The target is the stress-response A/B barrel domain-containing protein from Leifsonia xyli subsp. xyli.

Target sequence: MTIRHVVMLKLATEDPSERAEQVARIKAGIESLPAVVPEILSFEVGINALFSGENHDVVLIGDFADAEALQRYVDAPAHREIAGYIRTVVRGRSAVDFEL

Starting antibody Fv, with heavy (H:) and light (L:) chains each numbered sequentially: VH: QVQLVQSGAEVRKPGASVKVSCKASGDTLRNHGYSWVRQAPGQGLEWMGSIFPKYGVTAYAQKFQGRVTITADESTSTAYMELSSLRSEDTAIYYCARLDLEDTEADSWGKGTLVTVSS VL: DIQMTQSPSTLSASIGDRVTITCRASEGISNYLAWYQQKPGKAPKLLIYKASTLQSGAPSRFSGSGSGTDFTLTISSLQPDDFATYYCQQYYPNILTFGGGTKLEIK

This is the structural model for those sequences.
Amino acid sequence: MTIRHVVMLKLATEDPSERAEQVARIKAGIESLPAVVPEILSFEVGINALFSGENHDVVLIGDFADAEALQRYVDAPAHREIAGYIRTVVRGRSAVDFEL
Amino acid sequence: QVQLVQSGAEVRKPGASVKVSCKASGDTLRNHGYSWVRQAPGQGLEWMGSIFPKYGVTAYAQKFQGRVTITADESTSTAYMELSSLRSEDTAIYYCARLDLEDTEADSWGKGTLVTVSS
Amino acid sequence: DIQMTQSPSTLSASIGDRVTITCRASEGISNYLAWYQQKPGKAPKLLIYKASTLQSGAPSRFSGSGSGTDFTLTISSLQPDDFATYYCQQYYPNILTFGGGTKLEIK
Repeated sequence: MTIRHVVMLKLATEDPSERAEQVARIKAGIESLPAVVPEILSFEVGINALFSGENHDVVLIGDFADAEALQRYVDAPAHREIAGYIRTVVRGRSAVDFEL
Repeated sequence: QVQLVQSGAEVRKPGASVKVSCKASGDTLRNHGYSWVRQAPGQGLEWMGSIFPKYGVTAYAQKFQGRVTITADESTSTAYMELSSLRSEDTAIYYCARLDLEDTEADSWGKGTLVTVSS
Repeated sequence: DIQMTQSPSTLSASIGDRVTITCRASEGISNYLAWYQQKPGKAPKLLIYKASTLQSGAPSRFSGSGSGTDFTLTISSLQPDDFATYYCQQYYPNILTFGGGTKLEIK
């Protein structure tokens, strides 16, 4: 059934200016995906507002029709571009995929 | 097939700087990431930092922050590593390694550049 | 930073032996673990990535296993060409960390 894909990212940089720039780039990149990846039923990007240093910096929440749709999203060229950038700037990634 | 060709051995005095080059033949720098890894005599491998030209990202190991600068020149397909304020413990072989953009494992390595720091 | 603890530091073995080398991460790294082989005077060579995927051209007697924090490299039947130093490396996400190495010597 519908899968909710939740990913939290912690950036590697300790510089606040660099973090803000990277967070903005991640948010813009992720928010561009629904226009070109039809498997995305909904997508939301949240920026951490509290307890910087302890909390992760960004959360993304997406809904997909099933596991196969999530896999097609993972393999989509547009997603792979943004994911490639993300991998170069994060020091931590946590994810939960659950059925609604 | 990529080949990573590194510059020749260097000898430096303490307090000096050294810049090592790594030319990637067979492809452009934008298609991969590049890491610098060093190995002191009889010691293990130590990551220094990486550059990802496609994304405009450079990352440094905390130990080397402030002393290492990694750059890339896409017109010559060459990555560079500069280490400043050299000490005798910086004597090592310095390797460049090519990283896959998907998984960032090091799939190709240069032959290494010996840097010797002595008085 | 993630610490990688590799053991043993030195291992003596005979041709034909089954050899295991272990690597432990200080925190979970999923399957983002590579194994490298290095011979004296040579650059490291990628052997295994994603904990268990054999690099193209690497001998099938090499295998990797594990996920999370505990990883193992196995050589099923040791050959003369396998006497070398082996390094594990975590490579996800942005910060790379090598284990201290295991020198595999002929007994």

Every structure here, like every gain or loss in binding, is computed rather than measured.

What H:K54R and H:T104Q produce in the first round is tighter predicted binding. In CDR-H2, arginine keeps the lysine's salt bridge to E81 (residues without a prefix are the target's). In CDR-H3, the longer glutamine brushes R87 and T88, where threonine had no lasting contact. L:Y92 also gains a hydrogen bond to the R93 backbone. Either mutation could be responsible, and both pass into the parent, the best design so far.

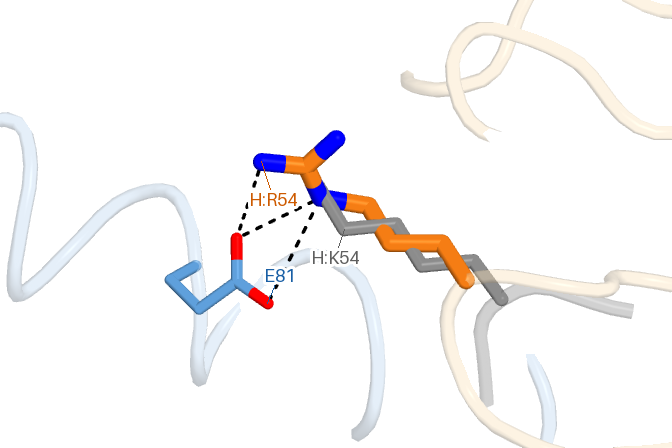
H:K54R beside E81, with the old side chain in gray, the new one in orange and the target in blue. In every panel, a dashed line is a polar contact in that particular model; the description keeps to bonds found in a majority of the models.

If the parent is edited by H:L101M and L:N94R, it is expected to bind less strongly. Methionine grazes R87 just as leucine did. In CDR-L3, arginine still rests against T88 but loses the asparagine's hydrogen bond to its backbone. It also brings positive charge to an arginine-rich surface, which may add to the cost. The parent stays.

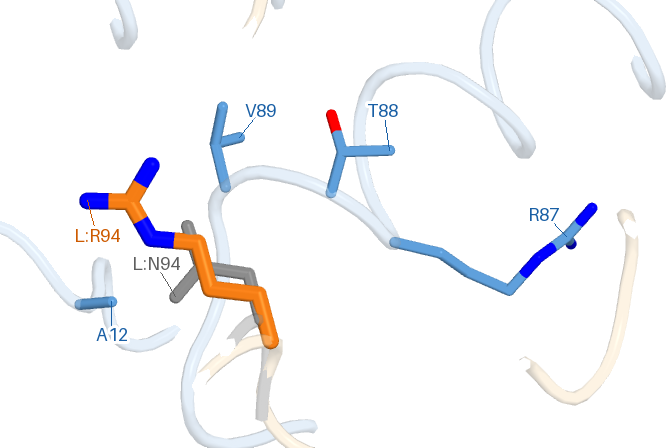
L:N94R with A12, R87, T88 and V89.

With H:R54N and H:V57G, predicted binding suffers badly. The variant cannot be placed reliably on the target, so the explanation must come from the parent. Asparagine has no charge to pair with E81, and glycine has no side chain to replace the valine lying against Y85, T88 and V89. Both are discarded.

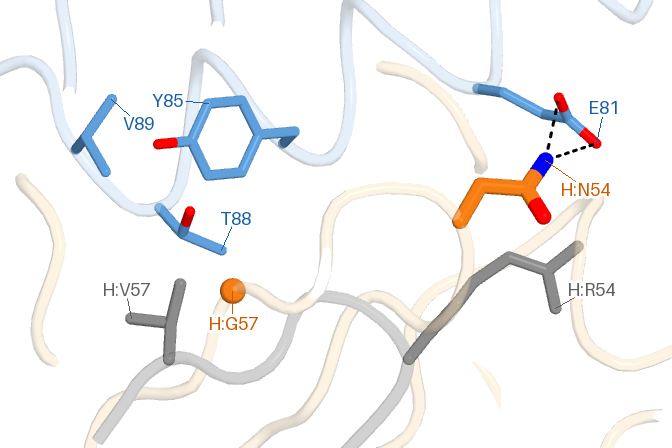
H:V57G and H:R54N with E81, Y85, T88 and V89.

In this model, H:Y55R and H:E102N appear to leave the antibody far worse at binding, again without a dependable structure. The parent's H:Y55 packs against G84, Y85 and T88 while its backbone hydrogen-bonds to R25. H:E102 pairs with R80 and bonds through its backbone to R87. Trading an aromatic ring for a positive charge near R25, while removing an acid, plausibly weakens both loops' hold.

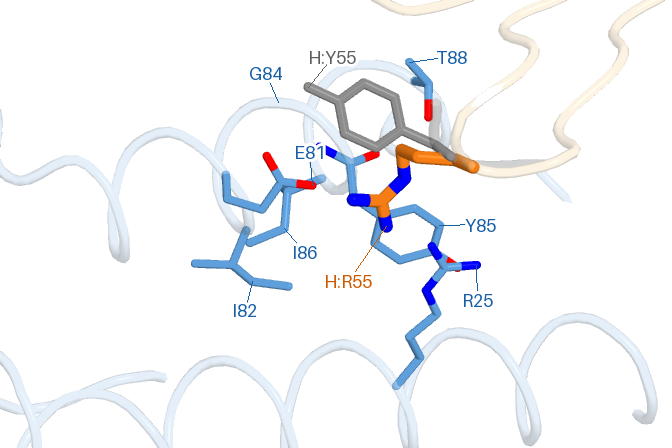
H:Y55R laid onto the parent's pose, with R25, G84, Y85 and T88.

Honestly, the H:R54M and H:Y55N mutant looks like a large step backward in the prediction. No binding arrangement emerges with any certainty. Methionine cannot form the salt bridge to E81, and asparagine is probably too small to cover the helix surface beneath the tyrosine.

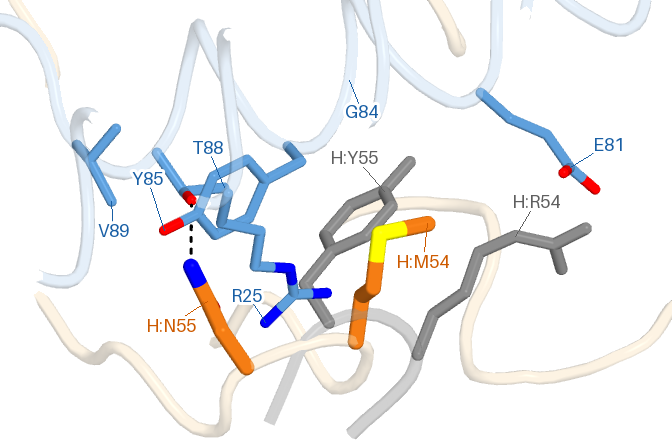
H:Y55N and H:R54M with R25, E81, G84, Y85 and T88.

What H:R54K and H:E102S produce is weaker computed binding. The restored lysine still pairs with E81. Serine keeps the backbone hydrogen bond to R87, which needs no particular side chain, but gives up the salt bridge to R80. That loss is the visible difference, although the lysine may contribute. Neither mutation is kept.

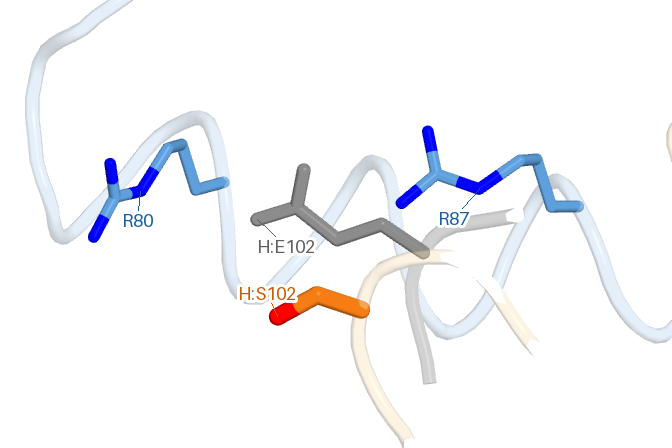
H:E102S with R80 and R87.

Edited by H:Y55F and L:Y92K, the parent is predicted to bind much less strongly, and its placement becomes uncertain. Phenylalanine preserves the ring and removes only the hydroxyl. Lysine is the more drastic change, putting positive charge where L:Y92 bonds to the backbone of R93. This pairing therefore cannot show whether H:Y55 needs its hydroxyl.

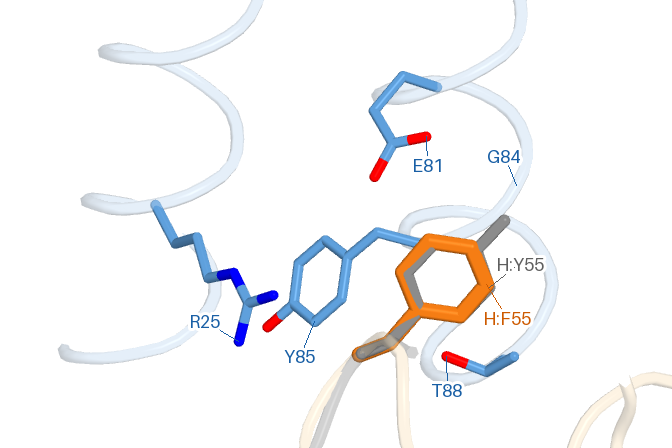
H:Y55F laid onto the parent's pose, with R25, G84, Y85 and T88.

On the matter of H:F52N and H:V57H, modelled binding suffers severely, leaving no trustworthy complex to inspect. In the parent, both CDR-H2 residues pack against T88, and the valine also meets Y85 and V89. Asparagine offers far less nonpolar surface than phenylalanine, and histidine may be too bulky for the valine's place.

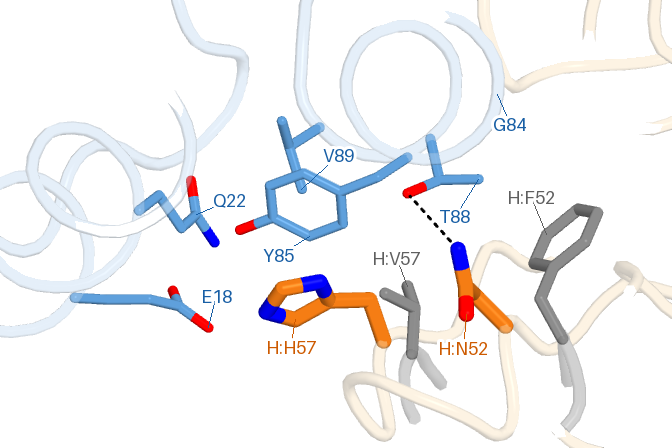
H:V57H and H:F52N with G84, Y85, T88 and V89.

In this model, H:F52Y and H:L101V appear to leave the antibody worse at binding. Tyrosine packs on T88 as phenylalanine did, and valine, like leucine, only skims R87. However, neighboring H:E102 loses its salt bridge to R80, suggesting that even conservative mutations can shift a loop. The parent is unchanged.

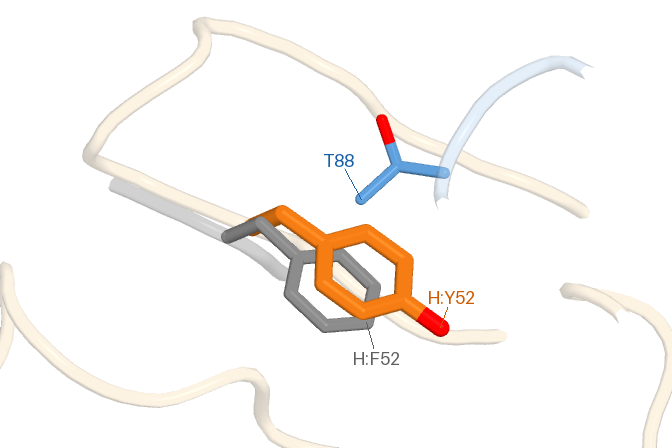
H:F52Y beside T88.

The H:E102S and L:Y92D mutant looks like a step backward in predicted affinity. Serine loses the R80 salt bridge and the backbone bond to R87, which it now hardly reaches. Aspartate exchanges the tyrosine's bond to the R93 backbone for a salt bridge to R87. H:D103, H:Q104 and L:Y32 also gather around R87, but these gains apparently do not repay the losses at R80 and R93.

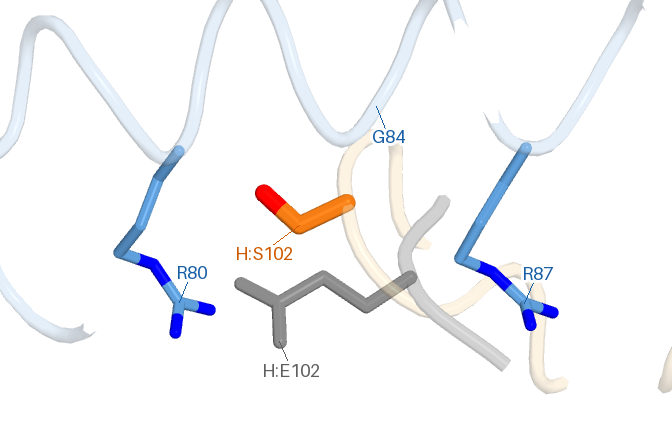
H:E102S with R80, G84 and R87.

What H:V57N and L:Y92E produce is weaker predicted binding. Asparagine hydrogen-bonds to T88 but gives up the valine's packing on Y85, T88 and V89. Glutamate loses the bond to the R93 backbone and finds no stable partner, despite the nearby arginines. New packing between L:P93 and V90 does not rescue the pair.

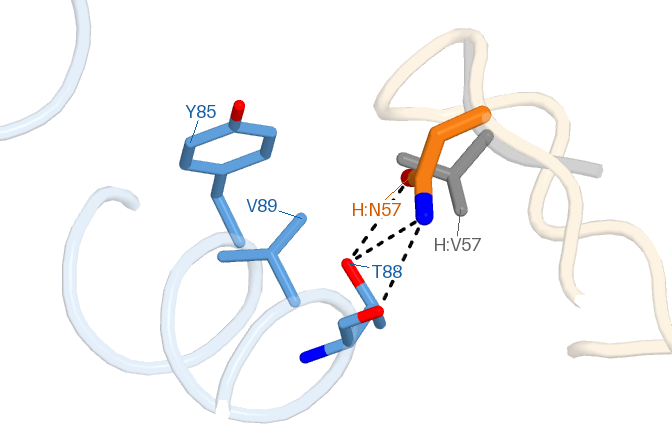
H:V57N with Y85, T88 and V89.

If the parent receives H:V57T and L:Y32E, it is expected to bind more strongly. Threonine is branched like valine and keeps the packing on Y85 and T88, though not V89, while adding a hydrogen bond to T88. It thus combines what valine and asparagine offered separately. In CDR-L1, glutamate forms a salt bridge to R87 from a position that had no steady contact. R87 also gains packing from H:Q104 and hydrogen bonds from the L:Y91 and L:P93 backbones. Both mutations are carried forward and share the credit.

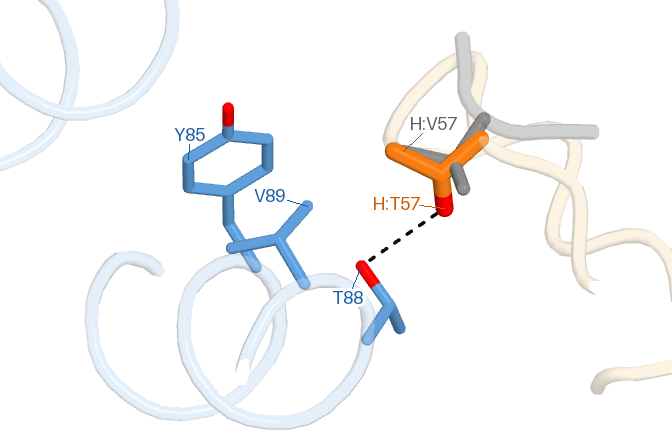
H:V57T with Y85, T88 and V89.

With H:E102K and L:P93E, computed binding suffers. Lysine keeps the backbone bond to R87 but replaces the attraction to R80 with a like charge. Glutamate retains the proline's packing on R91, loses its contacts with V90 and R87, and forms no salt bridge in return. Both are dropped.

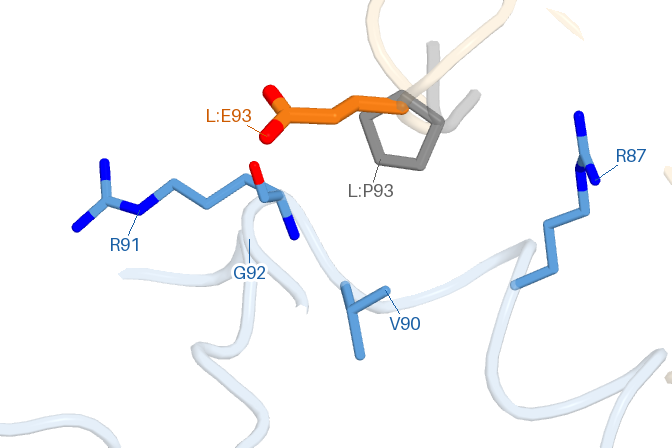
L:P93E with R87, V90, R91 and G92.

In this model, H:E102S and L:P93V appear to leave the antibody better at binding. Serine gives up its position's salt bridge, but now packs on R80 and hydrogen-bonds to its backbone, while keeping the bond to R87. H:D100 and H:D103 take over the pairing with R80. Valine packs along the target strand at R91 and G92, giving up the proline's contacts with R87 and V90. L:E32 gains a salt bridge to R93, although L:N94 loses its bond to the T88 backbone.

Both mutations join the parent. H:E102S accompanied losses in earlier rounds, so its value seems to depend on context, perhaps on other acids engaging R80.

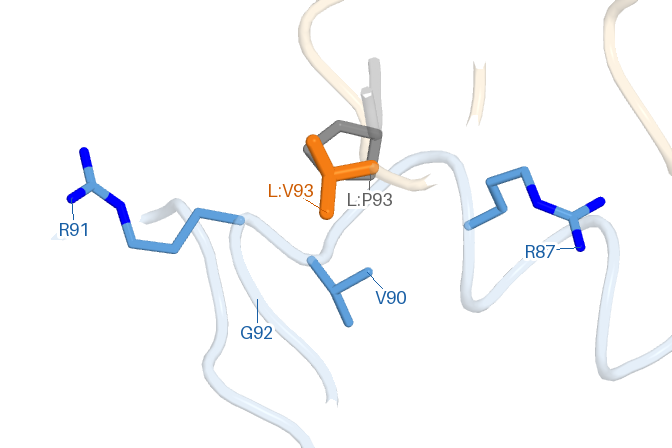
L:P93V with R87, V90, R91 and G92.

Honestly, the L:Y92D and L:V93I mutant looks like a predicted step backward. In this parent, L:Y92 packs on R93 and hydrogen-bonds with it, through both its own backbone and the target's. Aspartate only brushes R87 and R93. Isoleucine keeps R91 but loses G92, and L:E32 lets go of R93. The fit along the strand appears to loosen, even though L:N94 gains packing on V89.

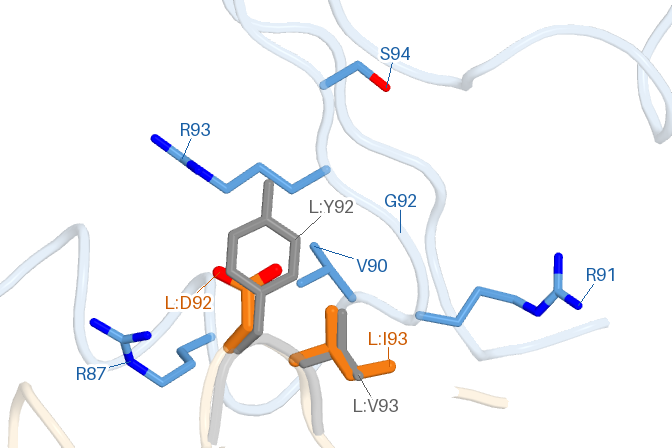
L:V93I and L:Y92D with R87, R91, G92 and R93.

What L:Y92Q and L:N94L produce is weaker modelled binding. Glutamine abandons R93 and merely grazes R87. Leucine keeps the asparagine's packing on T88 and main-chain bond with V90, but loses the main-chain bond with R87 and the packing on V90. The disturbance reaches the heavy chain, where H:T57 shifts its packing from T88 to V89, H:D100 loses its salt bridge to R80, and H:S102 its bond to the R80 backbone. The parent stands.

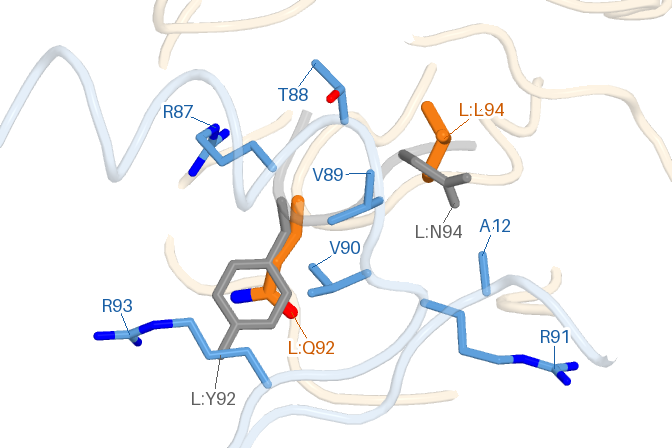
L:N94L and L:Y92Q with R87, T88, V90 and R93.

Edited by H:P53L and L:N94Q, the parent is predicted to bind more strongly. Glutamine keeps the main-chain bonds with R87 and V90 and the packing on T88. It stops packing on V90, but restores the hydrogen bond to the T88 backbone, perhaps through its longer reach. L:V93 now packs on V90, and H:S102 adds a hydrogen bond to R87 as H:Q104 withdraws. Neither proline nor leucine at H:53 has a steady target contact, so the contacts cannot explain any part it plays. Both mutations are kept.

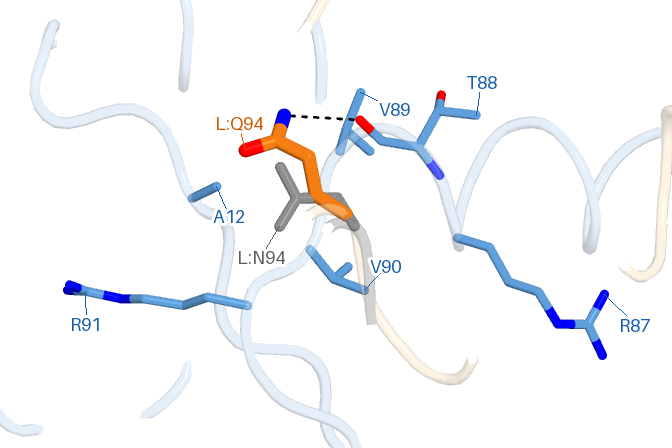
L:N94Q with R87, T88, V89 and V90.

On the matter of H:S102Q and L:Y92D, predicted binding suffers. Glutamine still packs on R80 and bonds through its backbone to R87, but loses the serine's other hydrogen bonds to these residues. Aspartate forms a salt bridge to R93 at the expense of the tyrosine's packing and hydrogen bonds. L:E32 and H:D100 lose their bridges to R93 and R80, while H:Q104 returns to R87. The new charge pair seems to displace more than it supplies, and the parent is retained.

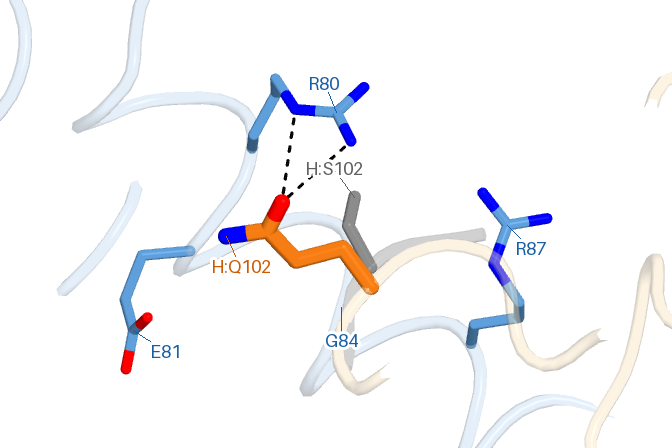
H:S102Q with R80, E81, G84 and R87.

The best design overall is the parent from round 17, carrying H:P53L, H:K54R, H:V57T, H:E102S, H:T104Q, L:Y32E, L:P93V and L:N94Q. It is predicted to bind far better than the starting antibody, and its interface is modelled with confidence.

Final sequence: VH: QVQLVQSGAEVRKPGASVKVSCKASGDTLRNHGYSWVRQAPGQGLEWMGSIFLRYGTTAYAQKFQGRVTITADESTSTAYMELSSLRSEDTAIYYCARLDLSDQEADSWGKGTLVTVSS VL: DIQMTQSPSTLSASIGDRVTITCRASEGISNELAWYQQKPGKAPKLLIYKASTLQSGAPSRFSGSGSGTDFTLTISSLQPDDFATYYCQQYYVQILTFGGGTKLEIK

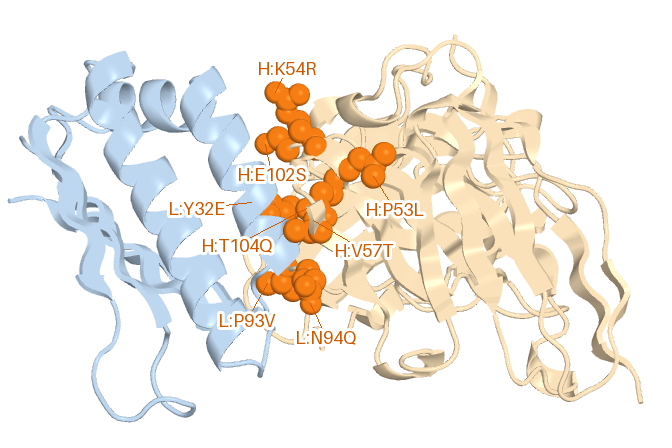
The whole final complex, with the target in pale blue, the antibody in pale orange and side chains that differ from the start as orange spheres.

The predictions favor a binder that covers the target's helix from R80 to V89 and continues along the strand to R93. On the helix, they favor aromatic residues at H:52 and H:55 against G84, Y85 and T88, a positive residue at H:54 for E81, and a small branched residue at H:57, with threonine adding a hydrogen bond. Acids at H:100, H:103 and L:32 suit R80, R87 and R93, and with these engaged a small serine fits at H:102. In CDR-L3, the preference is for tyrosine at L:92 against R93, valine at L:93 along V90 to G92, and an amide at L:94 that reaches the T88 backbone.

Because mutations came in pairs, the cautions are inferences too. The predictions disfavor stripping CDR-H2 of its packing or its charge for E81, and adding positive residues near the target's arginines; L:K50 already sits close to R80. Nor does an acid help everywhere on this basic surface: every variant that replaces L:Y92 has weaker predicted binding, even when the replacement makes a salt bridge.